The target was PTS sugar transporter subunit IIA from an Aerophobetes bacterium, possibly a single domain of it.

Target sequence: MVRFSEILGKDCINLNLKSKKKKDTIRELVDLIYKAGKIKDPQKVEKELIEREKIGTTGIGGGIAVPHIMTKEISGTVMAFGRKKEGLDFDAIDGEPVKLIFLLIGPKGEEATHLRLLCRLSRFLHDTQFKKALTEAKREEDVIEAFKKKEEEEG

Starting nanobody, numbered sequentially along the chain: QVKLQESGGGLVQPGGSLRLSCASSVPLDDNTKMGWYRQAPGKQRELVAGILSKGLIEYADSVKGRFTISRDDAKNTVFLQMNSLTTEDTAVYYCNAERLRGDTVEDYWGQGTQVTVSS

The predicted pose of the binder on its target:
């Protein structure tokens, strides 16, 4: 089974996002995975993510957004995590600012893996201790450790 | 075997509202993505709305702001509230479940319910 702690690297974690709005936040996270060497065409990936947001916001409430797509632009799952402690405007369904953003990109043809990861992430985000660990993380390694711990508890 | 049964379709005037229901024969859980799709005559089936959990909801751009998907897991039912209907919403609406079982995704479809928007 694919694990978040194995696909999410330190170079794809930003604990101090600068952007204040949805599109800029998505661009900031896409630039992060581009600089980490995970994608070749950041403009196309950004465009696909923005088009997906038009189907419906991925600002799911409780201070969380999960921008996600399936695309031909990658050959393996790509993940990024961003945090803005002050909150940002992601057009969330509850009308509240978003503080924790999870970017999840899956390759076309791996629909089961992508759905599994979305289901697992949704379950993790109902755990208040897990969310607290991400909110209070001081280093990128703390984020990876929080995922490892949660994955080990789930089995 | 998961069985999905839609209800609530019918004939409505432009600007009107309908509420579709989809009853599931098995409990809805966190590993099941429920959705509504529609197919107009001569067109391909398209996603209308999807819901994995209360917090993972998606809508087609053409229905955003007019349609609301929800689920009542205690009643094993998914709903689609359709407001401000237009003739472009005329289609057969299908309930769908994508269920994660081990390493596979099981895909279930209802029989469909006709929605006709006509003056």
């Amino acid at each position: 089974m694919v694990r978040f702690s194995e696909i999410l690297g330190k170079d794809c974690i930003n604990l101090n996002l600068k952007s204040k709005k949805k599109k800029d936040t998505i661009r900031e996270l896409v630039d992060l995975i581009y600089k980490a060497g995970k994608i070749k065409d950041p403009q196309k990936v950004e465009k696909e993510l923005i088009e997906r947001e038009k189907i419906g916001t991925t600002g799911i409430g409780g201070g969380i957004a999960v921008p996600h797509i399936m695309t031909k632009e990658i050959s393996g799952t790509v993940m990024a995590f961003g945090r803005k402690k002050e909150g940002l405007d992601f057009d969330a369904i509850d009308g509240e600012p978003v503080k924790l953003i999870f970017l999840l990109i899956g390759p076309k043809g791996e629909e089961a893996t992508h759905l599994r990861l979305l289901c697992r992430l949704s379950r993790f985000l109902h755990d208040t201790q897990f969310k607290k660990a991400l909110t209070e993380a001081k280093r990128e390694e703390d984020v990876i450790e929080a995922f490892k711990k949660k994955e080990e508890e789930e089995g | 075997q998961v069985k999905l049964q839609e209800s609530g379709g019918g004939l409505v005037q432009p600007g009107g509202s309908l509420r579709l229901s989809c009853a599931s024969s098995v409990p809805l859980d966190d590993n099941t993505k429920m959705g509504w799709y529609r197919q107009a005559p001569g067109k391909q089936r398209e996603l209308v709305a999807g819901i994995l959990s209360k917090g993972l909801i998606e809508y087609a751009d053409s229905v955003k702001g007019r349609f609301t998907i929800s689920r009542d897991d205690a009643k094993n039912t998914v709903f689609l509230q359709m407001n401000s209907l237009t003739t472009e919403d005329t289609a057969v609406y299908y309930c769908n479940a994508e269920r994660l079982r081990g390493d596979t995704v099981e895909d279930y479809w209802g029989q469909g319910t006709q929605v006709t928007v006509s003056s």

All structures and outcomes here came from computational prediction, not from an assay.

The first candidate carried G55D in CDR2, and predicted binding fell below the baseline, at this point the starting nanobody. G55 had only grazed target I60, and with aspartate the complex could not be modelled reliably. A charge may have been unwelcome beside that hydrophobic side chain.

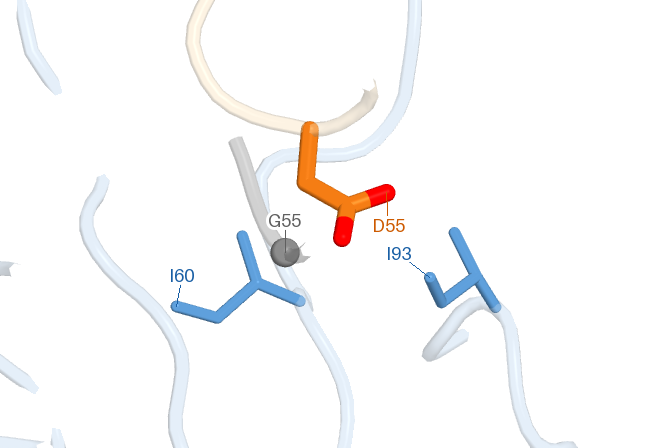
G55D near target I60 and I93, with the old side chain gray, the new one orange and target residues blue. In every panel, a dashed line is a polar contact in that particular model; the description keeps to bonds found in a majority of the models.

K33Y, in CDR1, was computed to be level with the baseline and was not kept. Tyrosine lay against target L115, as lysine had. The binder shifted, its I57 backbone hydrogen-bonding to target R52 and H68 and its E58 meeting H68, for no net benefit.

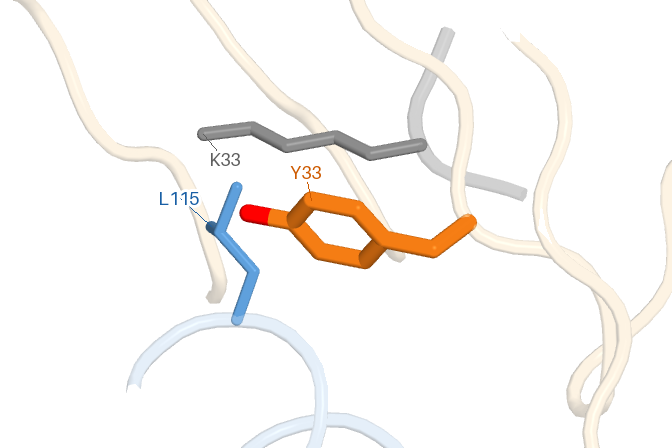
K33Y beside target L115.

With K54F and G55L in CDR2 and G102Q in CDR3, the modelled grip loosened. K54 and G55 had brushed target I93 and I60 respectively, while the G102 backbone had hydrogen-bonded to target R116. The candidate had no dependable binding position, and no single swap could be blamed.

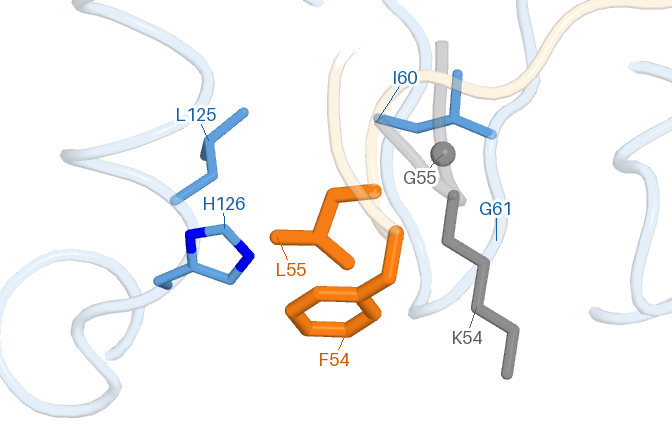
G55L and K54F with target I60, G61, L125 and H126.

Following E58Y in CDR2, predicted binding was essentially unchanged, and the baseline stood. Glutamate's salt bridge to target R52 gave way to a tyrosine contact with target E111. As the binder shifted, its K54 met target I93, its Y59 met target I55, and its I57 backbone hydrogen-bonded to target R52, perhaps offsetting the lost bridge.

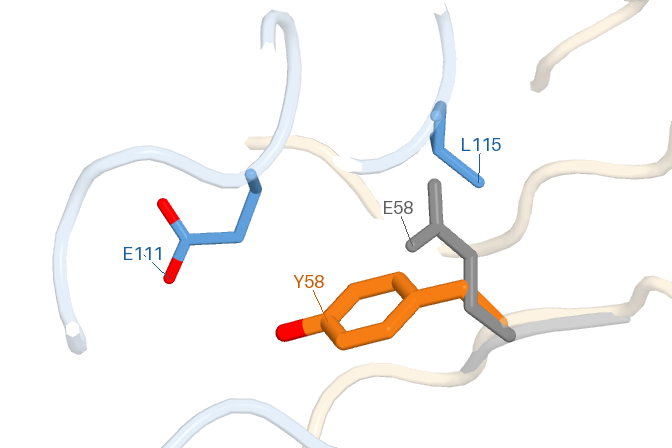
E58Y with target E111 and L115, the old binder overlaid on the new pose.

N31F in CDR1 with Y59R in CDR2 was predicted to rank below the baseline. N31 had sat at the fringe of target C119 and R123, and Y59 had shared a backbone hydrogen bond with target G56. The candidate could not be placed with confidence, leaving the cause unclear.

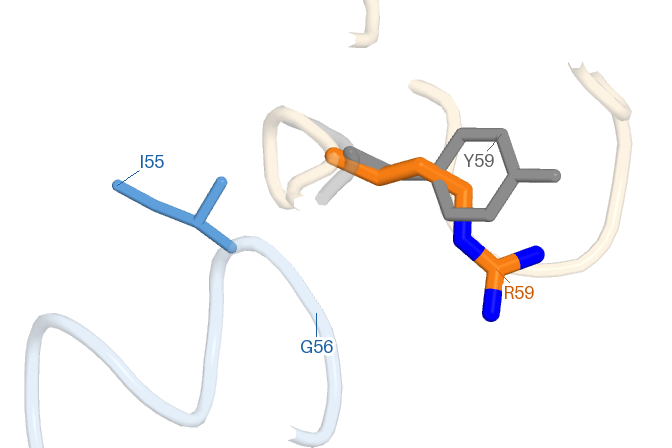
Y59R near target I55 and G56, the variant overlaid on the earlier design's pose.

With L56F in CDR2 and E98K in CDR3, the predicted grip tightened, and both swaps entered the baseline. Phenylalanine kept leucine's contacts with target I60 and V66 and also reached L121, S122 and L125. Binder position 98 only skimmed target L115 before and after. The larger ring plausibly covered more hydrophobic surface, though this candidate did not separate the two swaps.

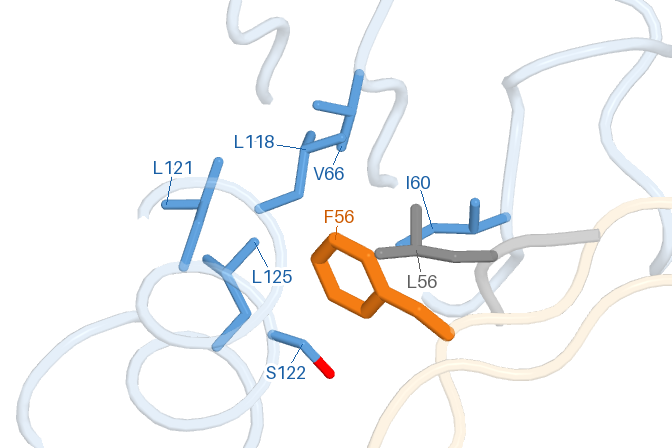
L56F among target I60, V66, L118, L121, S122 and L125.

Following N31L in CDR1, modelled binding improved, and the swap was carried forward. Asparagine's faint contacts with target C119 and R123 disappeared, and leucine made no lasting ones, so the effect was probably indirect. Binder T32 and K98 settled against target L115, and the F56 backbone hydrogen-bonded to target S122. Meanwhile binder D30 left target R123, and binder V105 left L115.

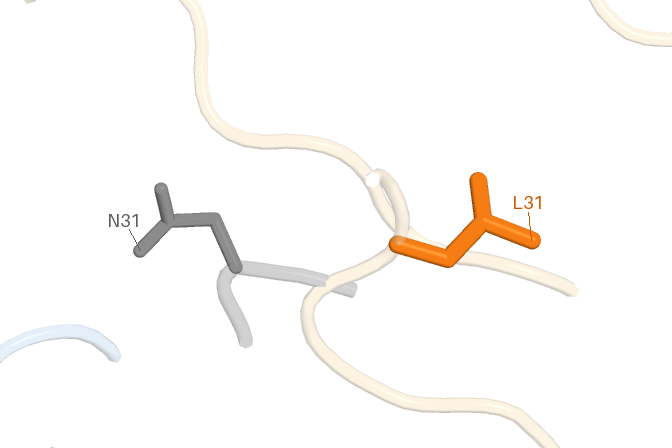
N31L, with the old binder overlaid on the new pose and no target residue near enough to draw.

S53E and Y59L in CDR2, with K98P in CDR3, were computed to fall far below the baseline. Where serine had grazed target C119, E53 formed a salt bridge with target R123. L59 and P98 retained their predecessors' contacts with target I93 and L115 respectively. Binder K54 gained target H126, while F56 lost its hydrogen bond to target S122. These changes hardly explained so large a drop, although proline may have strained CDR3.

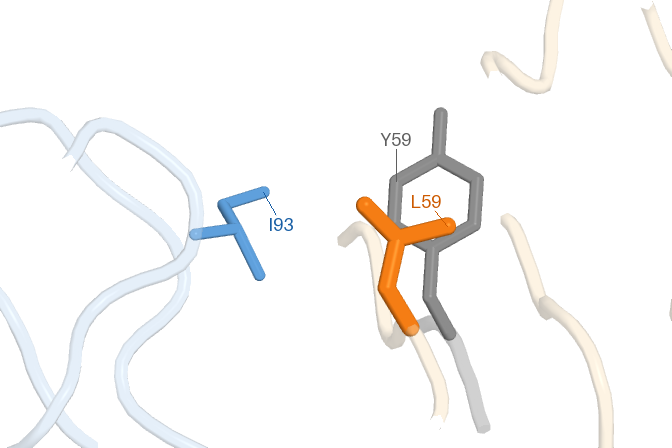
Y59L beside target I93.

With T32V in CDR1 and G55V and Y59A in CDR2, the modelled grip tightened, and all three joined the baseline. V32 kept threonine's contacts with target L115 and C119, without its polar hydroxyl. V55 rested on target I60, whereas glycine had by then been brushing target S122 and H126. Binder position 59 traded contact with target I93 for a backbone hydrogen bond to target I55.

The binder also moved: F56 left target L121 for T58, H68 and L118, and binder L52 withdrew from target L118 and C119. The credit could not be divided among the swaps.

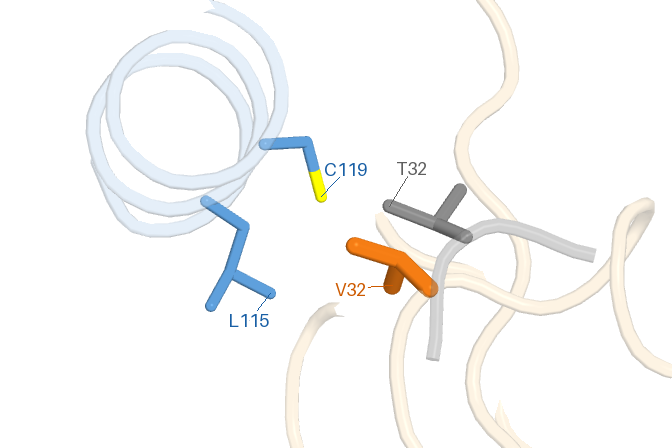
T32V against target L115 and C119.

Following V105A in CDR3, predicted binding stayed about the same, and the baseline kept valine. Valine had by now been touching target E111, A112 and L115, and alanine reached only the first two. That L115 contact appeared dispensable, perhaps because other binder residues also covered it.

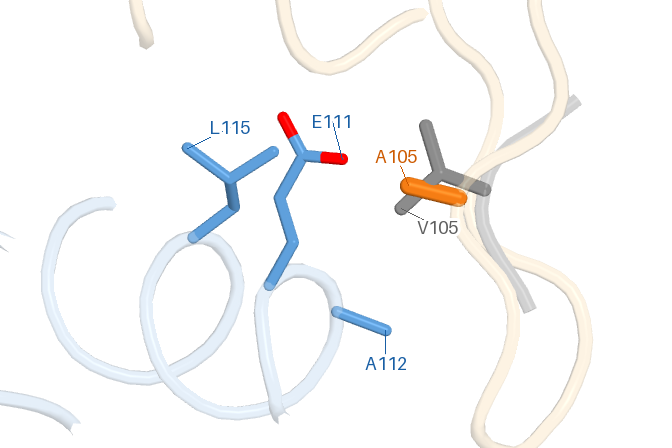
V105A with target E111, A112 and L115.

S53V, in CDR2, was computed to rank above the baseline and was adopted. Serine had contacted target C119, while valine covered both C119 and L118, although binder L52 lost target L115. A branched, nonpolar side chain seemed to suit this hydrophobic helix face better than a small polar one.

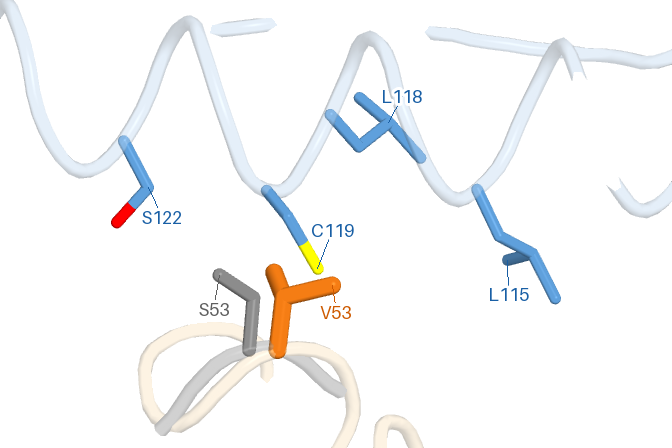
S53V with target L115, L118, C119 and S122.

With the reversion F56L in CDR2, the predicted grip loosened, so phenylalanine stayed. Leucine still met target T58, I60 and H68 but lost V66 and L118. New contacts from binder L52 to target L115 and binder V53 to target S122 did not compensate. Made alone, this swap supported the idea that the ring's reach mattered.

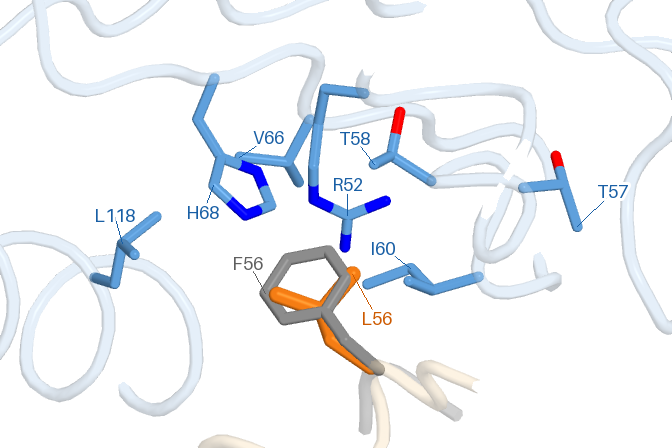
F56L among target R52, T57, T58, I60, V66, H68 and L118.

Following L52Y in CDR2, modelled binding weakened, and the swap was dropped. Leucine had made only glancing contact with target H68, L115 and L118. Tyrosine leaned on H68 and hydrogen-bonded to it and to target R52. However, binder F56 lost target L118, and binder E58 lost both its R52 salt bridge and its contact with target I55. The bulkier side chain may have displaced its neighbours.

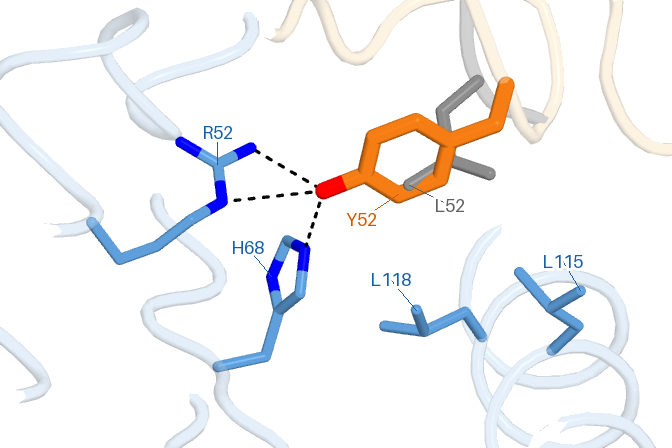
L52Y with target R52, H68, L115 and L118.

K98R, in CDR3, was predicted to match the baseline, which retained lysine. K98 had by this stage formed a salt bridge with target E111, and arginine preserved it, suggesting that either positive side chain would serve.

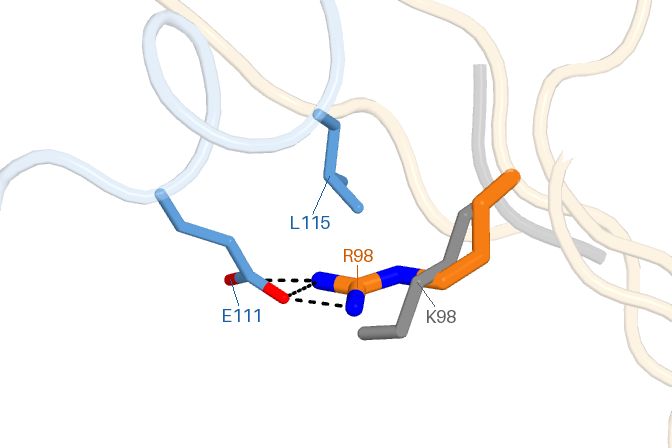
K98R near target E111 and L115.

With V53G in CDR2, the computed grip loosened, and valine remained. Glycine lost target L118 and scarcely reached C119. Binder L52 moved against target L115, L118 and C119, but binder E58 lost its bridge to target R52, and binder L100 and V105 both left L115. Together with the serine comparison, this suggested that position 53 needed some nonpolar bulk.

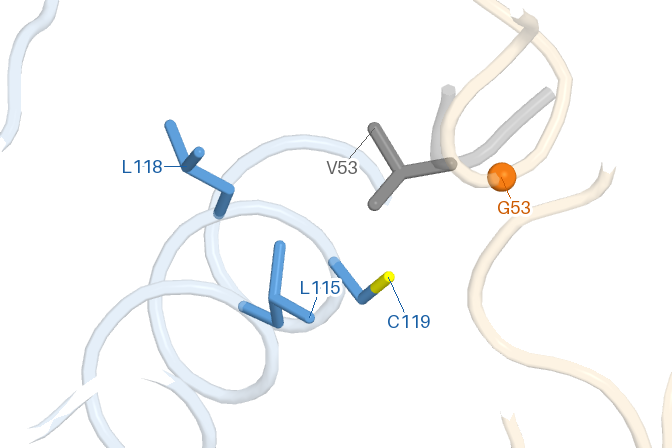
V53G with target L115, L118 and C119.

The best design was the baseline established by S53V, carrying N31L, T32V, S53V, G55V, L56F, Y59A and E98K. It was predicted to bind far better than the starting nanobody, through a confidently modelled interface.

Final sequence: QVKLQESGGGLVQPGGSLRLSCASSVPLDDLVKMGWYRQAPGKQRELVAGILVKVFIEAADSVKGRFTISRDDAKNTVFLQMNSLTTEDTAVYYCNAKRLRGDTVEDYWGQGTQVTVSS

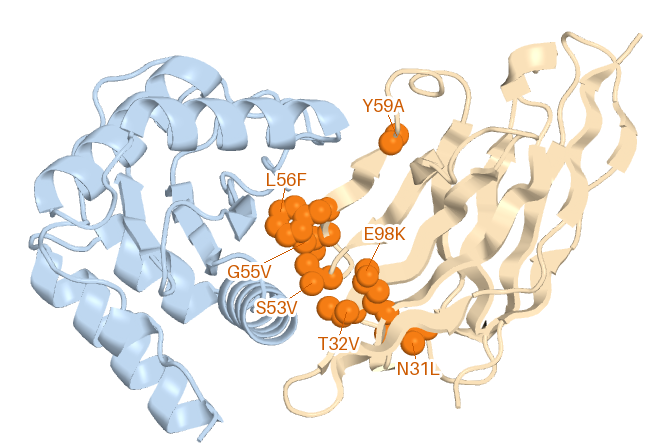
The final complex, with the target pale blue, the binder pale orange and side chains that differ from the start as orange spheres.

Overall, the predictions favored nonpolar coverage of the target helix bearing L115, L118 and C119 and of the nearby loop residues I60 and V66. The clearest preferences were for phenylalanine at binder position 56, spanning both surfaces, and valine at 53, against L118 and C119. Binder V32 and V55 extended that coverage, though neither was tested alone, and L31 helped without steady contact. In CDR3, L100 and V105 lay along the same helix, with alanine tolerated at 105.

Around this core, the favored design paired a positive side chain at binder 98 with target E111, and binder E58 with target R52, although that bridge had been replaceable earlier. Binder A59 and G102 made backbone hydrogen bonds to target I55 and R116 respectively, and framework K64 bonded to the backbone of target K54.

The predictions argued against shrinking binder position 53 or 56, and against tyrosine at 52 or aspartate at 55. The combination of S53E, Y59L and K98P fared especially poorly. A new hydrogen bond or salt bridge was no guarantee of better predicted binding, particularly when established contacts were lost alongside it.